Nanobody substitutions against an alphaproteobacterial RES domain-containing protein

An alanine with its backbone open to hydrogen bonding lies at the heart of the modelled binding site on this RES domain-containing protein from Alphaproteobacteria. It sits in a strand, with acidic side chains around it. The binder is a nanobody (VHH). All structures here are computer models, and every effect on binding is predicted from them rather than measured.

Target sequence: MGSSGRVHDRAILDALEAADVVSFSQTVWRITRSGRDPIRGSAADGRWSPGGTVEVLYTSSLEREGALAEIGFRLSLEPVWPSRIAHEIHEIGVQAQRTLHLADMASLGPLGIDVSRYTSFDYTATQAVAAAAHFLEFDGLIVPSARHQSQNLVIFMDRDAAGTLDVRASEAVDWNAWRQGRIV

Starting nanobody: EVQLVESGGGVVQPGGSLRLSCAASGFTFSDYFLYWYRQAAGIERELIASINTDGTTSYVDSVKGRFTISRDNSENTMYLQMNSLRAEDTGLYYCASLRAVSGGGGRGGRYWGQGTLVTVSS

Modelled complex:
Amino acid sequence: MGSSGRVHDRAILDALEAADVVSFSQTVWRITRSGRDPIRGSAADGRWSPGGTVEVLYTSSLEREGALAEIGFRLSLEPVWPSRIAHEIHEIGVQAQRTLHLADMASLGPLGIDVSRYTSFDYTATQAVAAAAHFLEFDGLIVPSARHQSQNLVIFMDRDAAGTLDVRASEAVDWNAWRQGRIV
Amino acid sequence: EVQLVESGGGVVQPGGSLRLSCAASGFTFSDYFLYWYRQAAGIERELIASINTDGTTSYVDSVKGRFTISRDNSENTMYLQMNSLRAEDTGLYYCASLRAVSGGGGRGGRYWGQGTLVTVSS
């Protein structure tokens, strides 16, 4: 029985206890709308939200080009290019001591995640995994990007890693230059 | 030394107009996105308008249709035309700049002006 009143799947808990755990101390990349705090988490129901009031910071990628590709692809589906919303890309230092390494698609199947539907908007399975990971007191997860051959870091904002977040640089994103191949 | 200097603030009646200017120096102006922020008393500073290097603009809903941001790269100056002003537009208006990721090299930075006060009152 979970301490938060949530009942966690025993099979998920067992799989996470057996999963690779890494210490992560590197740079991550996050794209935000201009005017947003680049290290503010959200409790909204995202793909890896543990639920409740737990805020999560979703990085865009562990690679700068991966961040641009992920957001640029999403924006290219909008009716207007370039986006009329201004964006910024942030270089953020982070130290996370107990991070679940689930970045290989093969790692997701044993957790009950249907890999063929990973890019869908049905987050039930990934949220169950995130809830179990949070219950087991992990700092976060390294997971595959849905859009690029790269990895994303997901940080639970009520864990120690949140206090290590250090915005090192910020730049405005010129989406026309990116599409034309003038930035990476 | 980087400087952003706002001007054009003042007291205006509801429904009136003001034009703010932001004169910039110390960086390559055409490489930067430009922004107007405002701060009402007791509230965090909020972004209200932006203009990128190619002239593309963005506005928050509360100012759309009333405010127009523009830039003149030859004069290193950004403007905010404010029309149909309301009491809730009262506050300090700051210009800001941020280097665009467009292949220019060098480290970027966010720069801020000192602010110019706009008061909308009868």
């Amino acid at each position: 029985m979970g301490s938060s009143g949530r009942v966690h799947d025993r099979a998920i808990l067992d799989a996470l206890e057996a999963a690779d755990v890494v210490s992560f101390s590197q740079t991550v990349w996050r794209i935000t709308r201009s005017g947003r705090d680049p290290i503010r988490g959200s409790a909204a129901d995202g793909r890896w939200s543990p639920g409740g009031t737990v805020e999560v910071l979703y990085t865009s990628s562990l690679e700068r080009e991966g961040a641009l590709a992920e957001i640029g692809f999403r924006l290219s589906l909008e009716p207007v290019w370039p986006s009329r919303i201004a964006h910024e890309i942030h270089e953020i230092g982070v130290q996370a001591q107990r991070t679940l390494h689930l970045a290989d698609m093969a790692s997701l199947g044993p957790l009950g995640i249907d890999v063929s539907r990973y890019t869908s908007f049905d987050y039930t399975a990934t949220q169950a995994v995130a809830a179990a990971a949070h219950f087991l007191e992990f700092d976060g997860l390294i997971v595959p990007s849905a859009r690029h051959q790269s990895q994303n870091l997901v940080i639970f904002m009520d864990r120690d890693a949140a206090g290590t977040l250090d915005v090192r640089a910020s730049e405005a994103v010129d989406w026309n230059a990116w599409r034309q191949g003038r930035i990476v | 030394e980087v400087q952003l200097v706002e001007s054009g603030g003042g007291v205006v009646q509801p429904g009136g107009s003001l034009r703010l200017s932001c004169a910039a120096s110390g960086f390559t102006f055409s490489d930067y996105f430009l922004y107007w922020y405002r701060q009402a008393a007791g509230i965090e500073r909020e972004l209200i308008a932006s203009i990128n290097t190619d002239g593309t603009t963005s506005y928050v809903d509360s100012v759309k249709g009333r405010f127009t941001i523009s830039r003149d790269n030859s004069e290193n100056t950004m403007y905010l035309q404010m029309n149909s002003l309301r009491a809730e537009d009262t506050g300090l208006y700051y210009c800001a700049s941020l280097r665009a990721v467009s292949g220019g090299g060098g480290r970027g930075g966010r720069y801020w002006g000192q602010g110019t006060l706009v008061t909308v009152s009868s």

Numbering is sequential along each chain and follows no antibody scheme. The alanine is target A172, which forms backbone hydrogen bonds with R99 and V101 in the binder's CDR3. Binder F33 and L98 pack against the same stretch, and binder R110 forms a salt bridge with target E88. In CDR2, T53, D54 and S58 hydrogen bond to target D174, N176 and the backbone of R84, respectively, while framework L47 rests on target S34 and G35. Each round modifies the reference, meaning the best design so far, which is initially the starting nanobody.

Round 1 makes R99V in CDR3, and predicted affinity decreases sharply. R99 bonds to target A172 through its backbone, which valine could also do, yet the variant has no reliable placement on the target. The contacts do not explain this, though the arginine may help shape the loop.

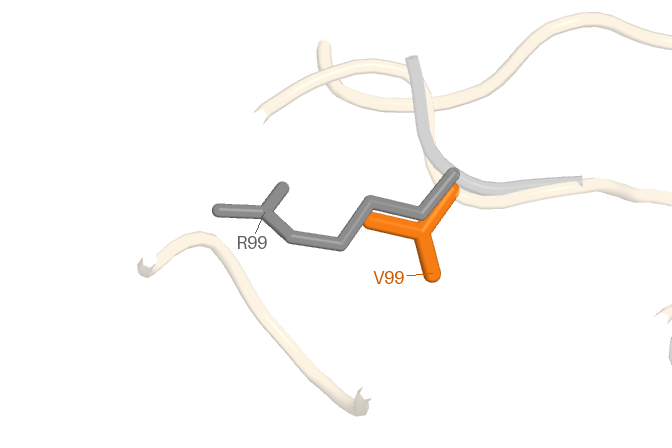
R99V overlaid on the reference pose, with the old side chain gray and the new one orange; target residues, blue in close-ups, are too distant to appear here. In every panel, a dashed line is a polar contact in that particular model; only those that persist from model to model count as bonds in the text.

Round 2 pairs S58E in CDR2 with R110K in CDR3, giving a large decrease in predicted affinity. In the reference these positions supply the hydrogen bond to target R84 and the salt bridge to target E88, while the variant's binding mode is uncertain. Glutamate cannot donate a hydrogen bond as serine can, and lysine has less reach than arginine, so either could contribute.

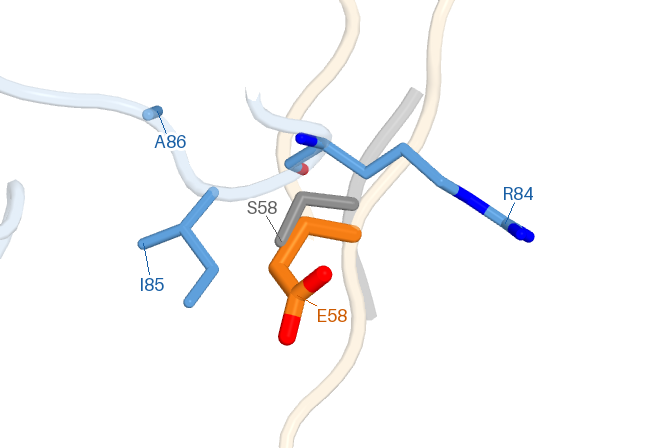
S58E with target R84, I85 and A86.

In round 3, T57D in CDR2 and A100L in CDR3 together lower predicted affinity steeply. Binder T57 only grazes target R84, as A100 does target A172, and the variant cannot be positioned with confidence. Leucine may crowd the backbone pairing on either side of it, but its effect cannot be separated from that of the new charge.

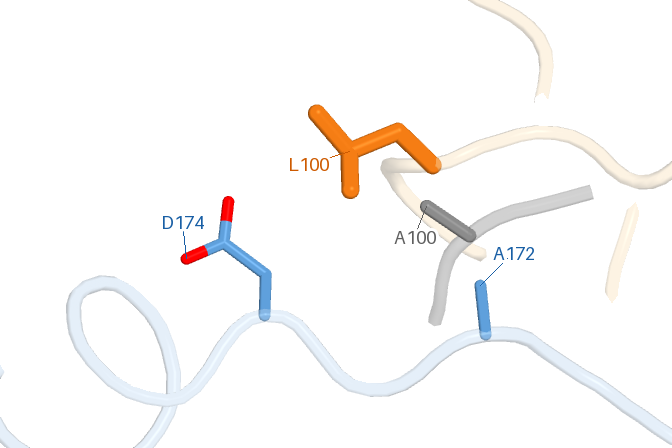
A100L with target A172 and D174.

Round 4 combines F33M in CDR1 with L98V in CDR3, and predicted affinity falls far below the reference. The F33 ring covers target A172, V173 and D174, and L98 lies against target E88 and S170 through A172. No dependable complex emerges for the variant. Losing the ring while shortening the leucine plausibly leaves this stretch poorly covered.

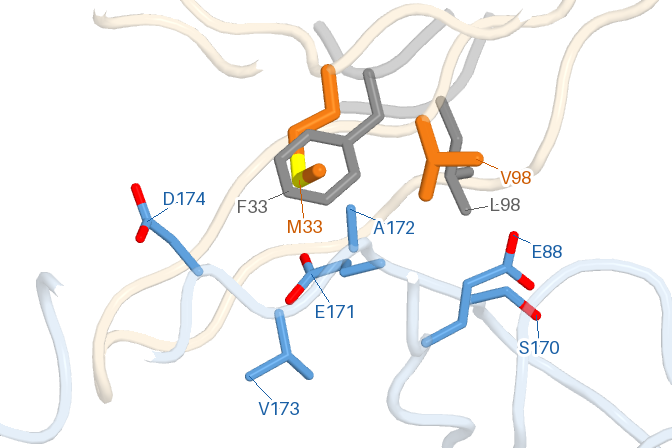
F33M and L98V with target E88 and S170 through D174.

With S58K in CDR2 and V101G in CDR3, round 5 shows a large drop in predicted affinity. S58 bonds to the backbone of target R84, and V101 packs against target E171 and I183 while pairing with A172. The new contacts are unresolved. Glycine removes the packing side chain and probably loosens the loop, though lysine may also be a poor substitute for the small serine.

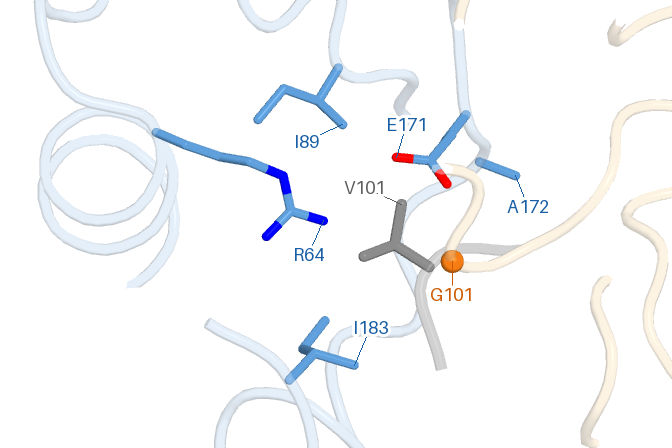
V101G overlaid on the reference pose, with target R64, I89, E171, A172 and I183.

Round 6 tries T56M in CDR2 with R110K, and predicted affinity decreases greatly. T56 only brushes target P82 and S83, whereas R110 holds the salt bridge to target E88. That makes the lysine a natural suspect, but it is not tested alone, and the model offers no trustworthy arrangement to inspect.

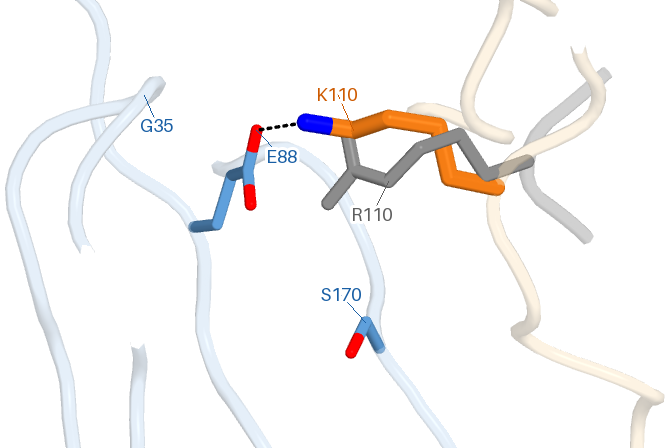
R110K with target G35, E88 and S170.

Round 7 introduces Y35N in CDR1 and R110N in CDR3. Predicted affinity drops steeply. Y35 lightly touches target S34, E88 and A172, and the variant finds no convincing fit. A neutral asparagine at 110 cannot form the salt bridge to target E88, and removing the tyrosine ring may also disturb the nanobody's own packing.

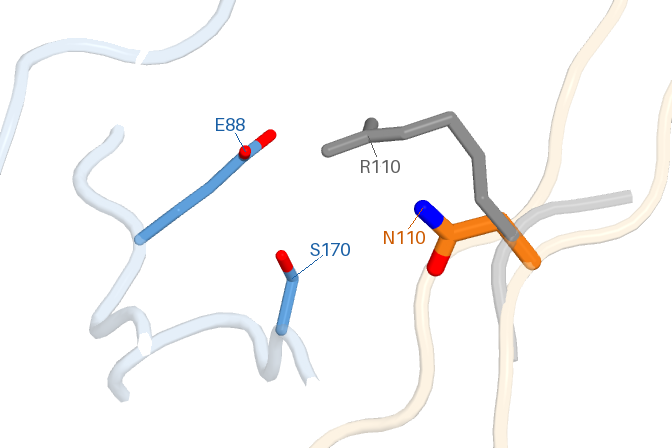
R110N overlaid on the reference pose, with target E88 and S170.

Round 8 makes F33I alone, and the decrease in predicted affinity is large. With phenylalanine, this CDR1 position lies across target A172 through D174; with isoleucine, the binder's placement becomes unreliable. Both side chains are hydrophobic, which suggests that the breadth and flatness of the ring matter here.

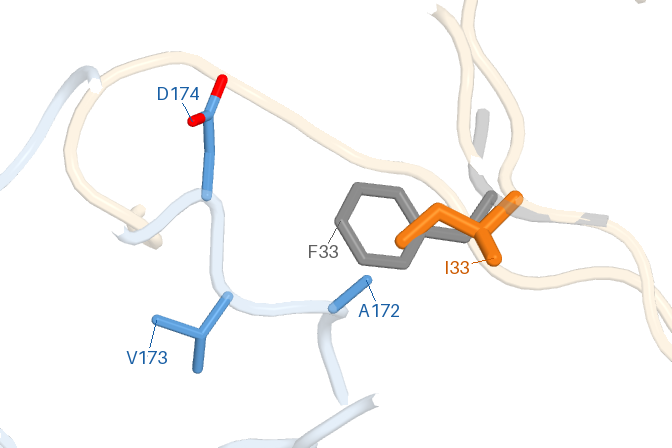
F33I with target A172, V173 and D174.

In round 9, the CDR3 substitutions R99F and S102D reduce predicted affinity heavily. R99 pairs with the backbone of target A172, and S102 skims target D174 and I183. The variant's contacts cannot be established. Aspartate could be repelled by D174, and round 1 already suggests that replacing R99 can be costly by itself.

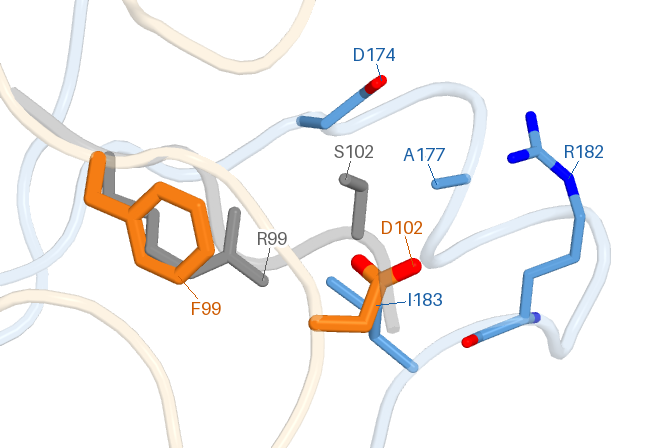
R99F and S102D overlaid on the reference pose, with target D174, A177, R182 and I183.

Round 10 brings F33P together with V101W, and predicted affinity declines sharply. Both original residues pack around the target's A172 strand, and no credible binding mode is found without them. Proline removes the ring and constrains the CDR1 backbone, while tryptophan may be too bulky for the space by target E171 and I183.

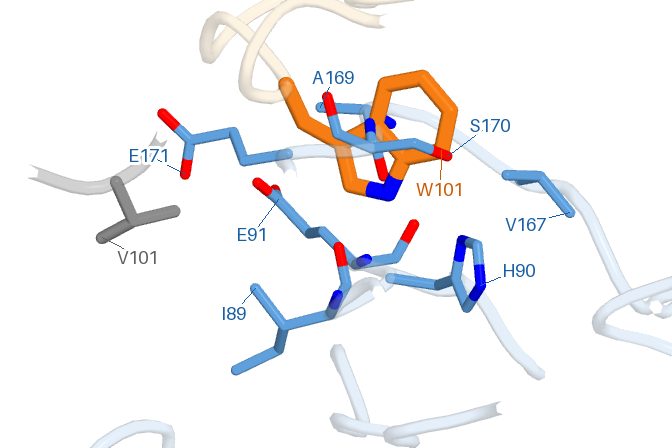
V101W overlaid on the reference pose, with target residues including I89, H90, S170 and E171.

Round 11 makes A100G in CDR3, and predicted affinity decreases. Alanine and glycine both make only marginal contact with target A172, so the contacts do not account for the difference. Added flexibility between the backbone-paired residues 99 and 101 is one possibility. The starting nanobody remains the reference.

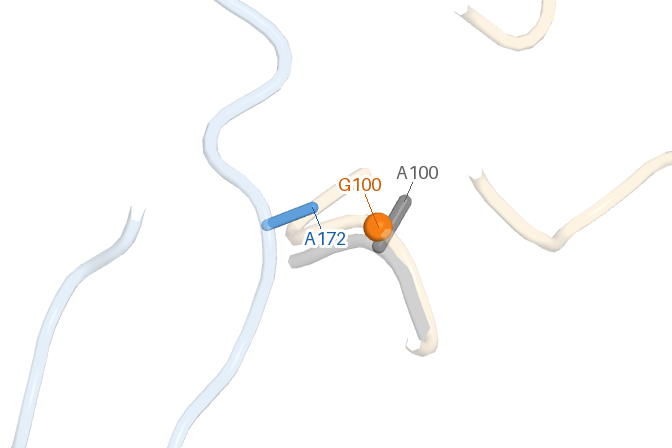
A100G with target A172.

Round 12 makes G103Y in CDR3, and predicted affinity increases. The glycine has no persistent contact with the target, whereas the tyrosine lies against G181, R182, I183 and V184 at the target's C-terminal end. The gain belongs to this substitution alone and probably comes from the extra surface covered by the large side chain. G103Y is carried forward in the new reference.

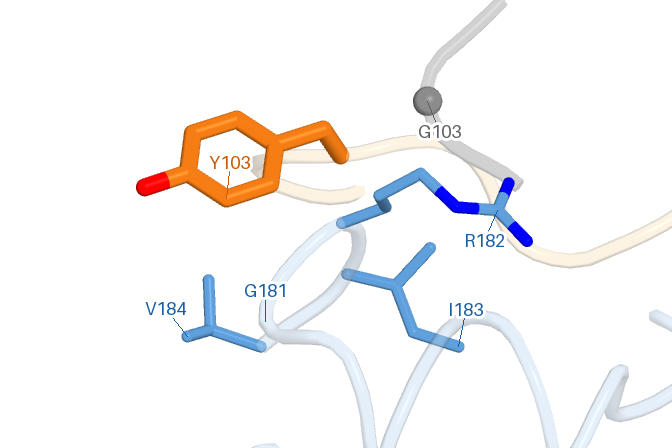
G103Y with target G181, R182, I183 and V184.

Round 13 combines Y103F and R110K, both in CDR3, for a large decrease in predicted affinity. Phenylalanine does not maintain the tyrosine's packing on target G181 through V184, while lysine keeps the salt bridge to target E88. The tyrosine hydroxyl may therefore help seat the ring. However, every variant containing R110K so far fares badly, so the lysine may carry a cost even with the bridge intact.

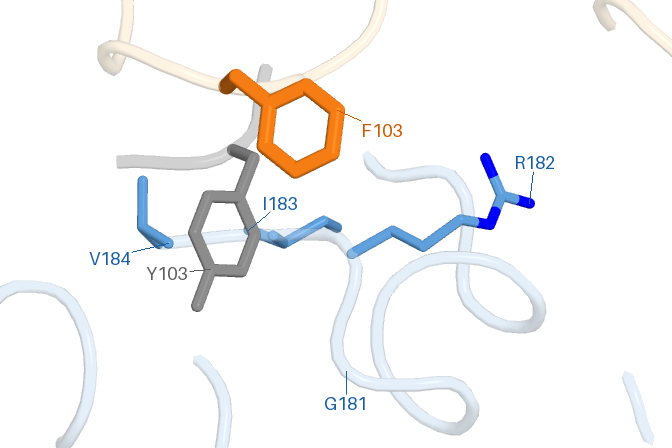
Y103F with target G181, R182, I183 and V184.

In round 14, T56F in CDR2 and L98Y in CDR3 send predicted affinity far down. T56 has no lasting target contact in this reference, while L98 fits against target E88 and S170 through A172. The variant cannot be placed reliably. Tyrosine may overfill the leucine's space, although an effect of T56F cannot be excluded.

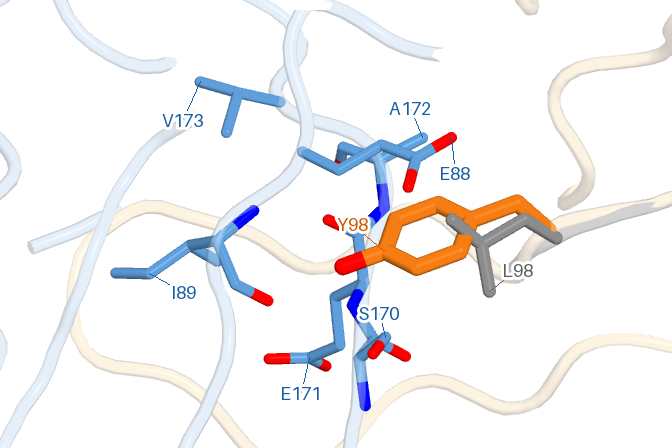
L98Y overlaid on the reference pose, with target E88, I89 and S170 through V173.

Round 15 pairs V101L with G104R in CDR3, and predicted affinity rises. Like valine, leucine bonds to the backbone of target A172 and packs against E171 and I183. It gives up target V173 but reaches the helical residues R64 and L68, and binder Y103 loses its packing on target G181. Position 104 has no stable target contact before or after. The longer hydrophobic reach at 101 is a plausible explanation, but neither substitution is isolated. Both join G103Y in the reference.

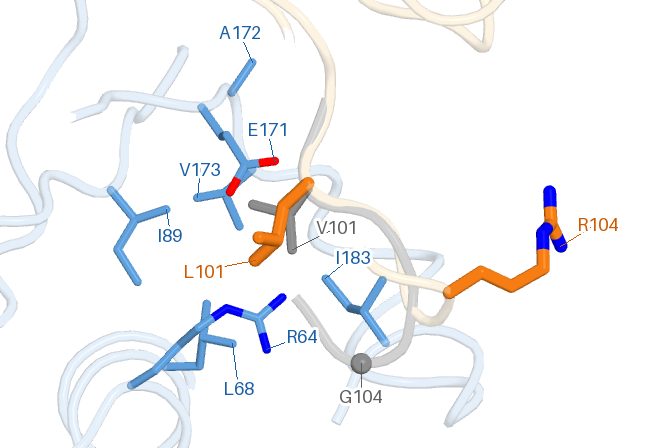
V101L and G104R with target R64, L68, I89, E171, A172, V173 and I183.

Round 16 applies L101V and S102Y in CDR3, and predicted affinity decreases. Valine keeps the A172 backbone bond and the E171 contact and regains target V173, but loses R64, L68 and I183. Where S102 only grazes target R64 and E171, tyrosine hydrogen bonds to E65 and packs against A177, W178 and R182. Binder Y103 also gains packing and a hydrogen bond with target D174, and binder D54 no longer sits close to that like charge. These apparent gains do not produce a better result, which is consistent with leucine mattering at 101, though Y102 could have a cost of its own. The reference is unchanged.

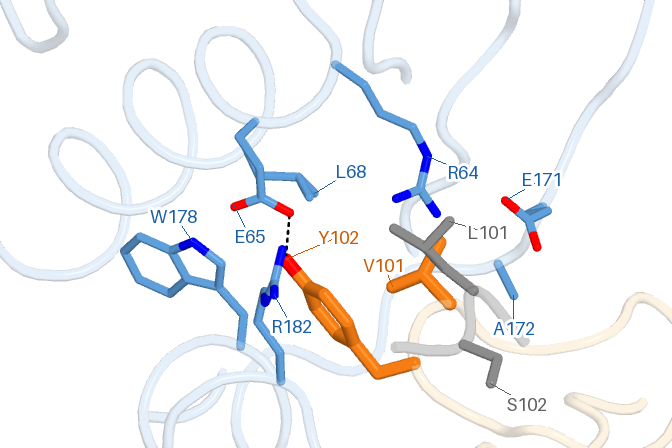
L101V and S102Y with target R64, E65, L68, E171, A172, W178 and R182.

The best design overall is the one from round 15, carrying V101L, G103Y and G104R. Its predicted affinity is higher than that of the starting nanobody, and its interface is modelled with moderate confidence.

Final nanobody: EVQLVESGGGVVQPGGSLRLSCAASGFTFSDYFLYWYRQAAGIERELIASINTDGTTSYVDSVKGRFTISRDNSENTMYLQMNSLRAEDTGLYYCASLRALSYRGGRGGRYWGQGTLVTVSS

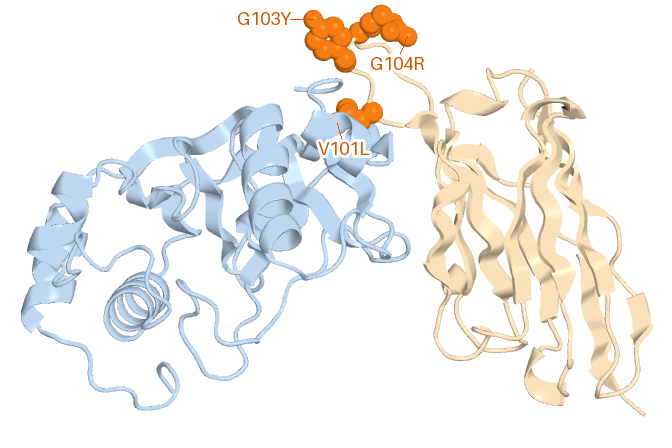
The whole final complex, with the target pale blue, the binder pale orange and the side chains from V101L, G103Y and G104R as orange spheres.

The predictions favor a binder that pairs its CDR3 backbone with target A172 through positions 99 and 101 and surrounds that pairing with well-fitted side chains. Single substitutions support phenylalanine over isoleucine at 33, arginine over valine at 99, alanine over glycine at 100 and tyrosine over glycine at 103, although Y103 is not among the main contacts of the final model. Paired substitutions point less firmly to leucine at 98, leucine at 101 reaching target R64 and L68, serine at 58 for the backbone of target R84, and arginine at 110 opposite target E88. Binder L47 and T53 also contribute contacts but are untested.

The changes to avoid, on these predictions, are removing the ring at 33, putting glycine at 100 or 101, and placing bulky aromatics at 98 or 101. Acidic side chains near target D174 also deserve caution, and binder D54 remains close to it in the final model. The room for improvement appears to lie in extending CDR3 packing toward the target's helix and C-terminal end while preserving the contacts around A172.